Variants of a minibinder against YdaF

The target is the ribosomal N-acetyltransferase YdaF from Burkholderiales.

Target sequence: MAYTKTITTERLILRKPQPSDEADFFAMHADPEVMRYFSEPPWQDASIAARKLAEDIAAFESEEFFRFAVTLKATGEYMGSCSLFSEHRQNRRAEIGYALARPHWGKGYMQEALSALLEYAFIERDLNRLEADIDPLNTASASALERQGFSKEGFLPERWIVGGHVSDTALYGLLRRTWEARRKGAA

Starting binder sequence: MSPAVRGLYARLKLLGLSERVMYYYSRVAVEFYEEKEREGTLTEKERKKLVAYRGLFKVLKERRAAQ

The two are predicted to dock like this:
């Protein structure tokens, strides 16, 4: 059975990561503005990207987790990633994550990618609940999630200690039935 | 293991990759570069990578089968 998952939208192709993504993957995570609200510093060494990409490729192949490359349909240009991870099969829930390289901000691409990821998660993966863990100060991410129907469900102080840096979590959640109702009622 | 395969294995190990990750990654890398070869877009550098990943995948596949 093929492990390749390709999700096509109006402007985007969400595909499995591939070896040729390494340079763009590194460039995105080396950008301090992209990494501003991440729990780790911008990547300073291409070896980090090489390792993480290889791990993402292997995880996709084994269906451990899915970090899709977000690409522009017209050109094939790598634009960022969106992920489905920490899947709990019995509880039918998973976590999502996403990042977009800075030149592609402000054009509706993240909303388009998230909409496609949510459909994949709820319909193809038959999940019931999606979660997102964001920095409470990341108001752009909060707005993006709310636009997709997520609600803030909690504030978890000091949930992360990475490299001596302590940071909080705003926890967002979305149930399948809420997602389905919004699609039907969005006339 | 050939010197090219040993060199590749050592590089991946230094990156911190487990043999499990190397197995899946090498399988995907072979498939990716073979498709480029069929398309006529494989570079000389990529050809050398393909040869090394084929050898690595063969070794790792044999190790998993022996378990």
């Amino acid at each position: 059975m093929a492990y390749t998952k390709t999700i096509t939208t109006e402007r985007l192709i969400l595909r499995k990561p591939q070896p040729s993504d390494e340079a763009d993957f590194f460039a995105m995570h080396a950008d301090p503005e992209v990494m501003r609200y991440f729990s780790e510093p911008p990547w300073q060494d291409a070896s980090i990207a090489a390792r993480k990409l290889a791990e993402d490729i292997a995880a996709f192949e084994s269906e451990e987790f899915f970090r899709f490359a977000v690409t522009l349909k017209a050109t094939g240009e790598y634009m960022g990633s969106c992920s489905l991870f920490s899947e709990h099969r019995q509880n039918r829930r998973a976590e999502i994550g996403y990042a977009l390289a800075r030149p592609h901000w402000g054009k509706g691409y993240m909303q388009e990618a998230l909409s496609a990821l949510l459909e994949y998660a709820f319909i193809e993966r038959d999940l019931n609940r999606l979660e997102a863990d964001i920095d409470p100060l990341n108001t752009a991410s909060a707005s993006a999630l709310e636009r997709q129907g997520f609600s803030k469900e909690g504030f978890l102080p000091e949930r992360w200690i990475v490299g001596g840096h302590v940071s909080d979590t705003a926890l967002y959640g979305l149930l399948r039935r809420t997602w389905e109702a919004r699609r039907k009622g969005a006339a | 293991m050939s010197p090219a395969v040993r060199g590749l294995y050592a590089r991946l190990k230094l990156l911190g990759l487990s043999e499990r990750v190397m197995y899946y990654y090498s399988r995907v890398a072979v498939e990716f570069y073979e498709e480029k070869e069929r398309e006529g877009t494989l570079t000389e550098k990529e050809r050398k990578k393909l040869v090394a990943y084929r050898g690595l995948f063969k070794v790792l596949k044999e190790r998993r089968a022996a378990q």

All structures and outcomes here are computed rather than measured, with each effect drawn from a comparison of how the modelled interfaces score.

Trial 1 makes R27D in helix 2 of the starting binder, and predicted affinity decreases. Binder Arg27 lies against target Glu61 and forms a salt bridge with it, whereas Asp27 has no lasting contact with the target. Replacing a positive partner for Glu61 with a short, negative side chain probably accounts for the decrease. The starting design remains the baseline.

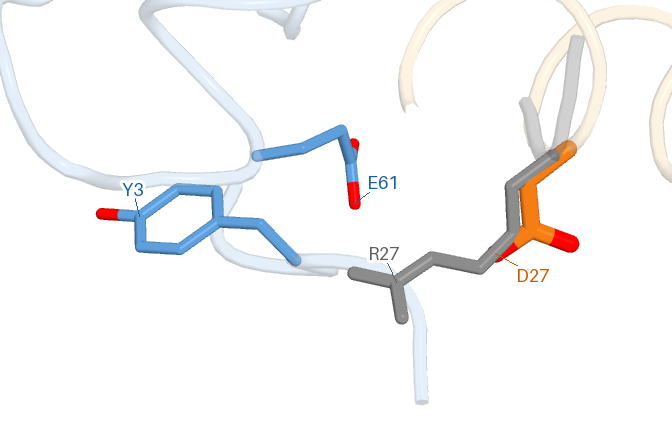
R27D is shown with target Tyr3 and Glu61, with the old side chain in gray, the new one in orange and target residues in blue. Each close-up shows one of several predicted models, with close polar atoms joined by dashes; the text goes by what most predictions agree on, which may be fewer bonds.

Trial 2 places L17Q in the loop between helices 1 and 2, and is predicted to be very damaging. Binder Leu17 rests on target Arg51 and Ala54, while glutamine only grazes these and Ala50. Binder Leu15, Val21 and Arg27 also lose some packing, although Tyr25 gains a contact with target Pro19. A polar amide seems a poor match for the methyl group of alanine and the hydrocarbon stem of arginine.

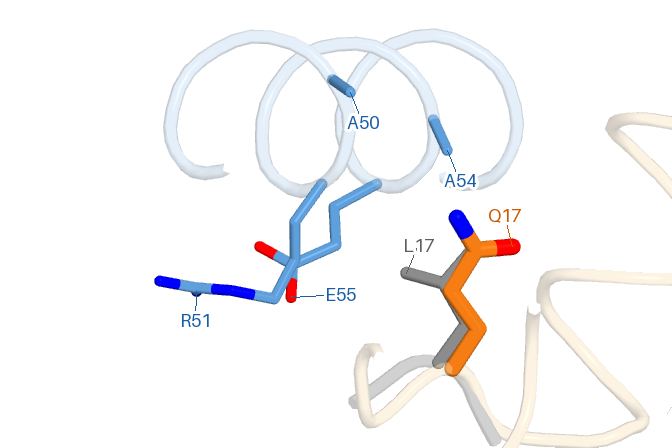
L17Q is shown beside target Ala50, Arg51, Ala54 and Glu55.

Trial 3 combines L15V/V21I/Y33K and is far inferior by the score. In the baseline, Leu15 of helix 1 meets target Ser47 and Ala50. On helix 2, Val21 meets target Glu55 and Ala58, and Tyr33 just brushes target Pro19. The variant cannot be placed reliably on the target, so its contacts are unknown and the loss cannot be assigned to any one mutation.

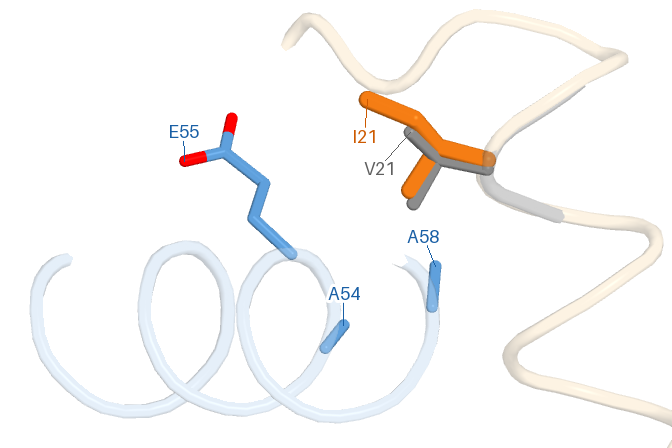
V21I is laid onto the baseline pose, with target Ala54, Glu55 and Ala58.

Trial 4 tests L17Y, which the calculation strongly disfavors. The baseline holds binder Leu17 against target Arg51 and Ala54, but with tyrosine there is no dependable binding arrangement to inspect. The large, rigid ring and its hydroxyl may be hard to accommodate where the binder loop meets the target helix.

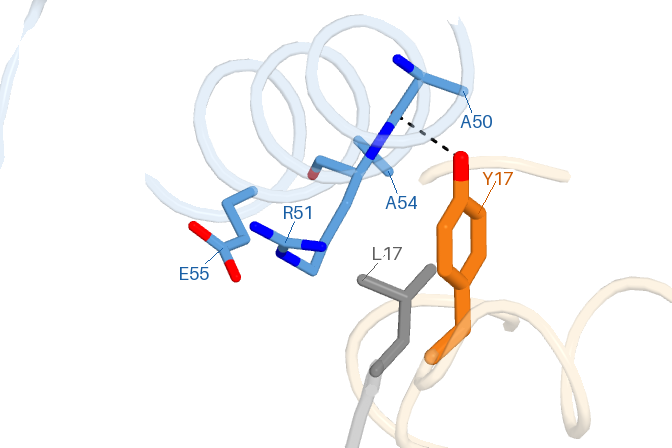
L17Y appears with target Ala50, Arg51, Ala54 and Glu55.

Trial 5 introduces L17D/R20V/R27N, and predicted affinity is much lower. The mutations put a charge in place of the nonpolar Leu17 and remove the binder arginines that pair with the target, Arg20 with Glu64 and Arg27 with Glu61. The resulting complex is too uncertain to read. Lost packing and poorer charge matching are both plausible causes, and this trial does not separate them.

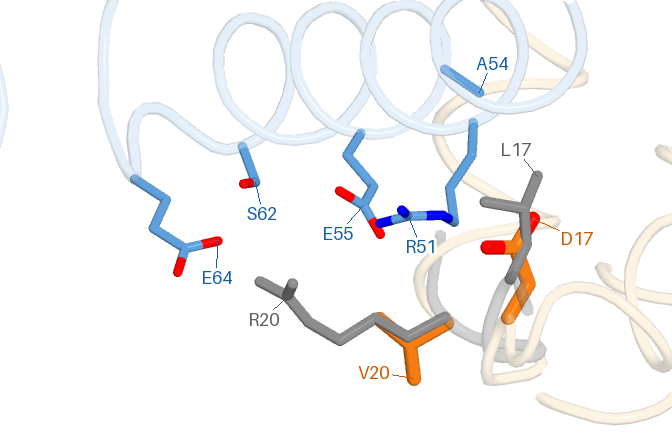
L17D/R20V is overlaid on the baseline pose, with target Arg51, Ala54, Glu55, Ser62 and Glu64.

Trial 6, Y25Q in helix 2, is inferior by the score. Binder Tyr25 spans target Ala54 and Ile57, while glutamine reaches only Ala54. Elsewhere, binder Arg27 loses its packing against target Glu61, and binder Glu31 gains a salt bridge to target Lys16. That new pair apparently does not make up for losing the aromatic ring's cover over the hydrophobic Ile57.

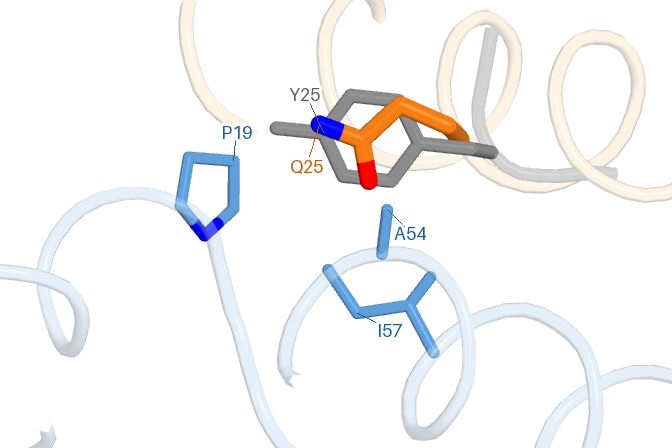
Y25Q is drawn with target Pro19, Ala54 and Ile57.

Trial 7 makes V5A in helix 1, and predicted affinity increases. Neither valine nor alanine here holds a contact with the target, but binder Leu17 now extends its packing to target Glu55. Alanine suits a helix better than the beta-branched valine does, so the benefit may be indirect, through the way helix 1 positions the following loop. V5A is carried into the baseline.

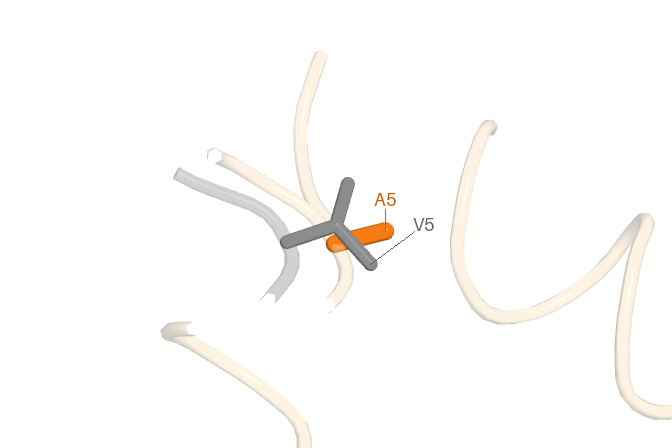
V5A is shown with no target residue near enough to draw.

Trial 8 adds R20K/R27Y/A29K, all in helix 2, and is predicted to be severely damaging. In the current baseline, binder Arg20 only skims target Ser62, Arg27 forms its salt bridge with target Glu61, and Ala29 lightly touches target Pro19. The variant has no trustworthy placement. Tyrosine cannot supply the charge for the bridge, and lysine at 29 might crowd the proline, but neither explanation is tested alone.

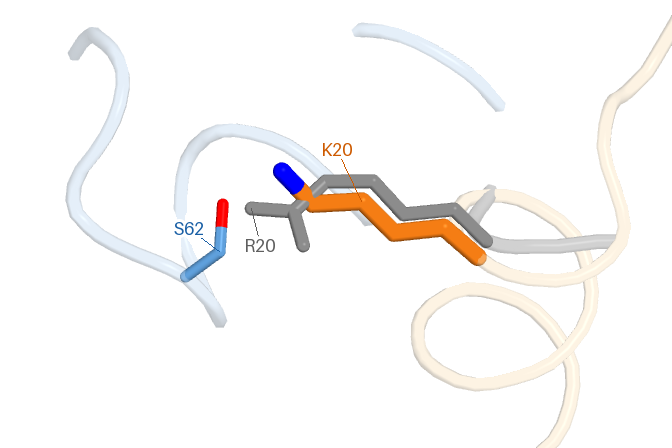
R20K is superimposed on the baseline pose, next to target Ser62.

Trial 9 tests Y24K in helix 2, and predicted affinity decreases sharply. Binder Tyr24 lies across target Ala58, Glu61 and Ser62, and with lysine the position of the binder becomes uncertain. A positive charge near Glu61 might look attractive, but the result suggests that this site depends on a broad ring surface that a thin, flexible chain cannot provide.

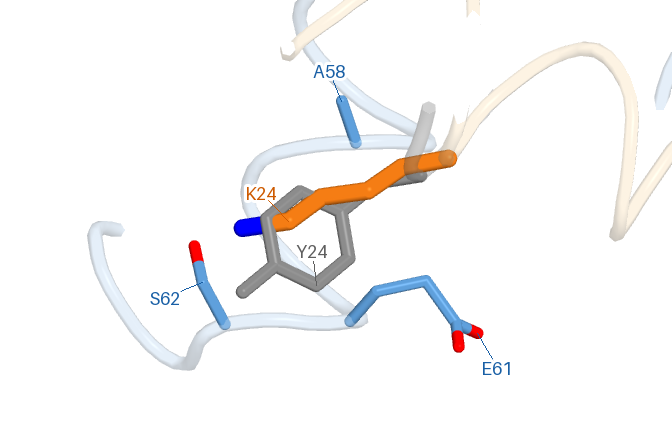
Y24K is shown with target Ala58, Glu61 and Ser62.

Trial 10 makes R27K and is favored by the calculation. Binder Lys27 forms a salt bridge with target Glu61 just as arginine does, so the contacts do not explain the gain. Taken with R27D, the result suggests that positive charge matters here and that the guanidinium group of arginine is not required. The baseline now carries V5A/R27K.

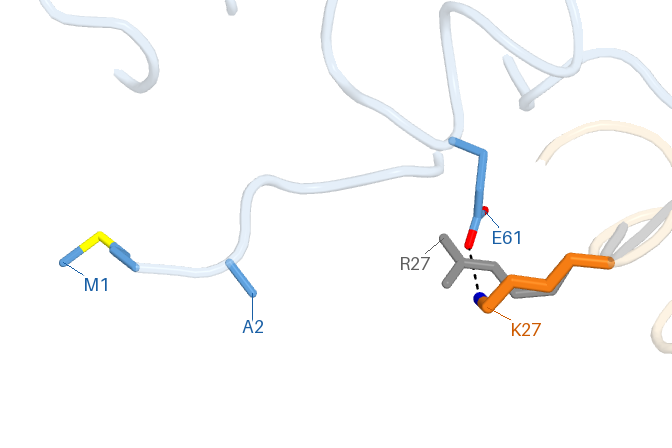
R27K appears alongside target Met1, Ala2 and Glu61.

Trial 11, A10R in helix 1, is predicted to be tolerated, with essentially no change. Neither residue makes a persistent contact with the target, which is probably why a much larger, charged side chain matters so little. The mutation is not carried forward.

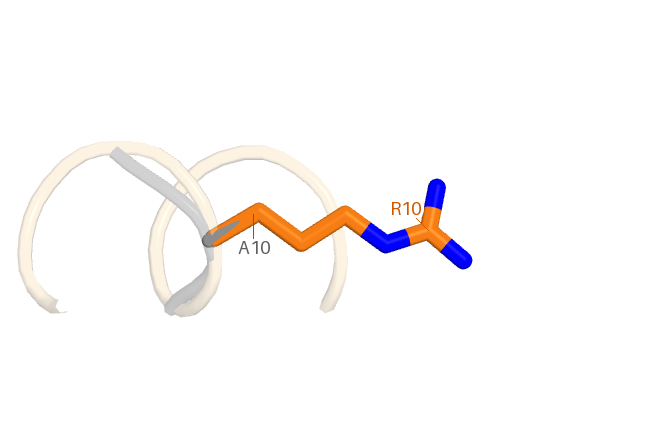
A10R is shown without target residues, as none lies close enough.

Trial 12 combines P3A/L17F/A66E, and predicted affinity is far lower. Binder positions 3 and 66, in helices 1 and 3, have no stable target contact before or after. Leu17 covers target Arg51, Ala54 and Glu55, whereas Phe17 sits on Ala50 and Ala54. The surrounding interface rearranges: binder Leu15 loses target Ala50, Val21 trades target Glu55 for Ala54, and Phe32 gives up target Pro19, which Tyr25 now touches. Binder Arg20 gains a hydrogen bond to target Ser62. The bulkier ring at 17 is a plausible source of the shift, though the other mutations cannot be excluded.

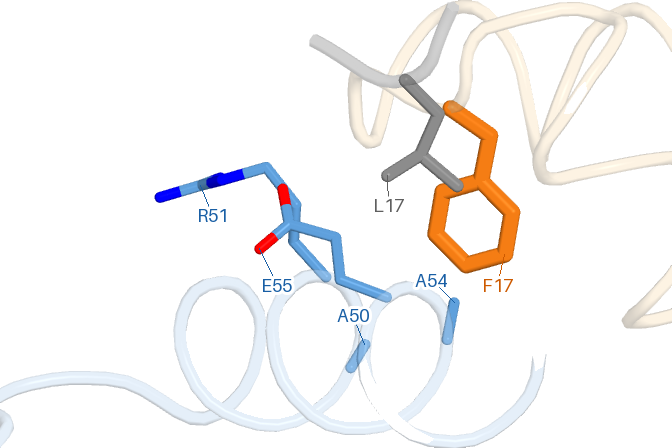
L17F is drawn with target Ala50, Arg51, Ala54 and Glu55.

Trial 13 tests L17F/A29L/F32W, and the calculation disfavors it. Binder Phe17 keeps target Arg51 and Ala54 but loses Glu55. On helix 2, Leu29 makes fuller contact with target Pro19 than alanine does, and Trp32 covers target Gln18, Pro19 and Ser20, as phenylalanine does. Binder Lys27 gains packing against target Glu61, while Leu15 comes away from target Ser47 and Ala50. The added bulk may tighten one end of the interface at the expense of the other, but the share of each mutation is unknown.

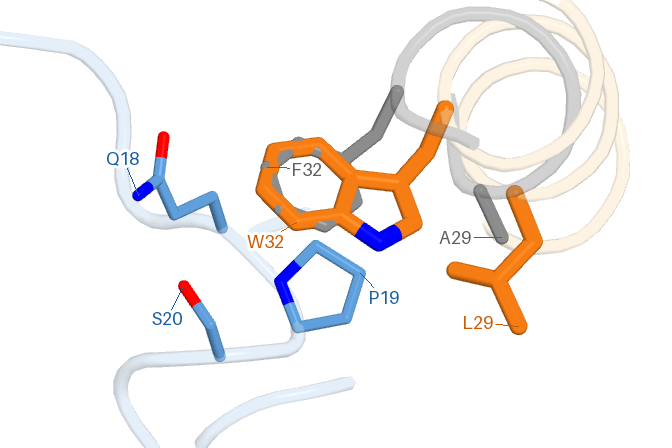
A29L/F32W is shown beside target Gln18, Pro19 and Ser20.

Trial 14 places L42I in the loop between helices 2 and 3, and predicted affinity is about the same. Neither side chain steadily engages the target, and an exchange between similar hydrophobic residues presumably disturbs little within the binder. The baseline keeps Leu42.

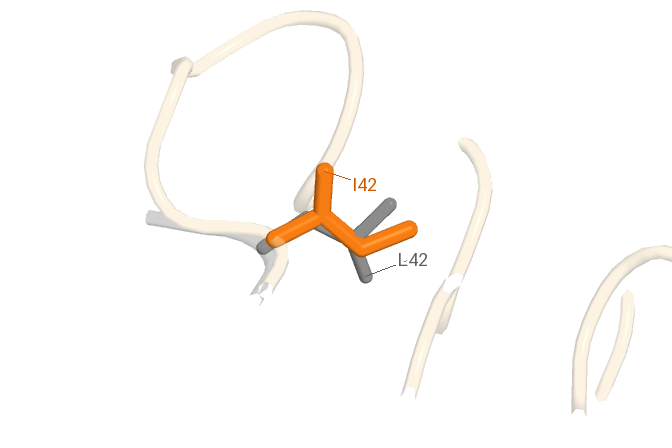
L42I is shown with no target residue within drawing range.

Trial 15 introduces L8A/L14A/K58A and is predicted to be advantageous. Binder positions 8 and 14 in helix 1 and 58 in helix 3 have no sustained target contact in either form, yet binder Leu15 gains packing against target Arg51. Smaller side chains may let the end of helix 1 settle closer to the target, though no single mutation can be credited. All three join V5A/R27K in the baseline.

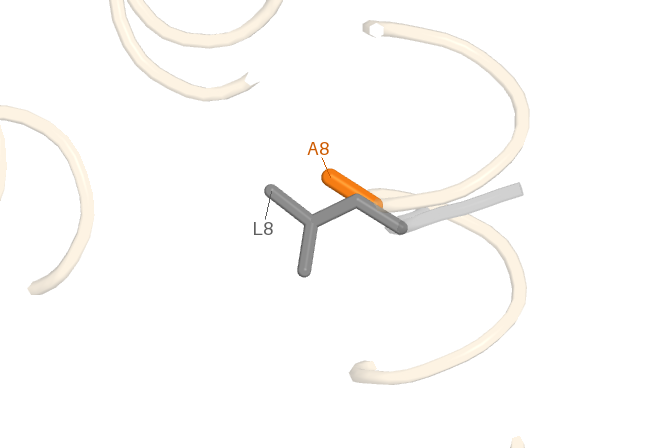
L8A is shown with no target residue close enough to include.

Trial 16 makes F32I, which is strongly disfavored by the calculation. The ring of binder Phe32 lies over target Gln18, Pro19 and Ser20, while isoleucine contacts target Tyr3 and Gln18 and leaves the proline and serine. Farther away, binder Leu15 loses target Arg51, Val21 moves from target Glu55 to Ala54, and Arg20 gains a hydrogen bond to target Ser62. Aromatic faces pack well against proline, and losing that fit may alter how the whole binder sits.

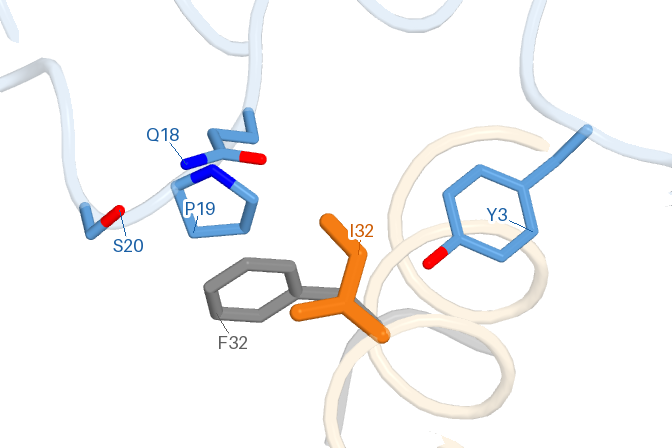
F32I appears with target Tyr3, Gln18, Pro19 and Ser20.

Trial 17 tests L15D, and predicted affinity is lower. Binder Leu15 nestles against target Ser47, Ala50 and Arg51, all of which aspartate scarcely reaches. No salt bridge to Arg51 appears despite the opposite charge, so the mutation seems to give up nonpolar contact with little in return. Leu15 is retained.

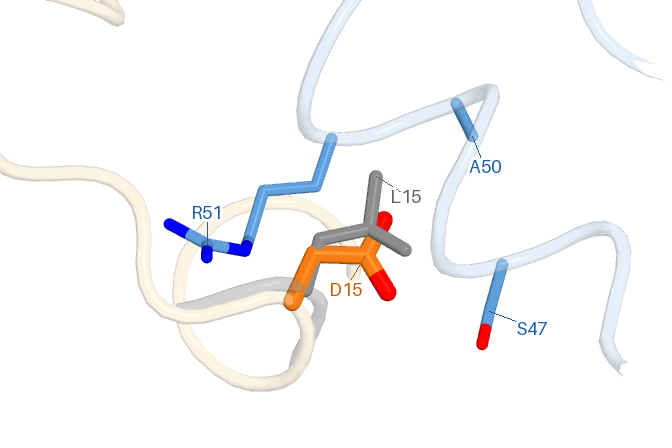
L15D is drawn with target Ser47, Ala50 and Arg51.

The best design overall is the variant from trial 15, which carries V5A/L8A/L14A/R27K/K58A. It is far superior to the start by the score, and its interface is predicted with confidence.

Final binder sequence: MSPAARGAYARLKALGLSERVMYYYSKVAVEFYEEKEREGTLTEKERKKLVAYRGLFAVLKERRAAQ

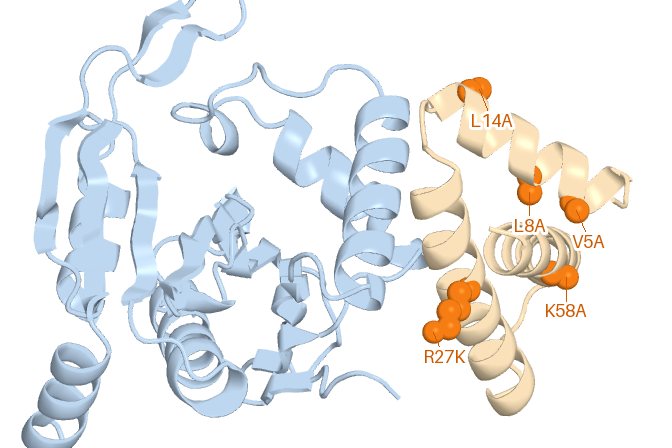
The whole final complex is shown with the target in pale blue, the binder in pale orange and the side chains that differ from the start as orange spheres.

Against this target, the predictions favor a binder that lays nonpolar and aromatic side chains along the helical surface from target Ser47 to Ser62. At one end, binder Leu15 covers target Ser47, Ala50 and Arg51, and Leu17 covers target Arg51, Ala54 and Glu55. Position 17 appears especially selective for leucine: glutamine and tyrosine are each very damaging in the calculation, and every combination containing phenylalanine or aspartate there also loses ground.

Along binder helix 2, the predictions favor Tyr24 over target Ala58, Glu61 and Ser62, Tyr25 over target Ala54 and Ile57, and Phe32 on the separate patch around target Pro19. Binder Val21 fills in against target Glu55 and Ala58, and Val28 against target Ile57 and Glu61, although neither valine is tested alone. Position 27 does best with a positive partner for target Glu61, lysine ranking above arginine. Binder Glu31 remains near that same negative residue, and its effect is untested.

The calculations argue against polar or charged replacements at binder positions 15, 17, 24 and 25, an acid at 27, and isoleucine in place of the ring at 32. Enlarging the residues at 17, 29 and 32 together is also disfavored. Outside the contact surface, they favor alanine at position 5 and, as a group, at 8, 14 and 58, possibly because these changes help Leu15 and Leu17 sit more fully on the target.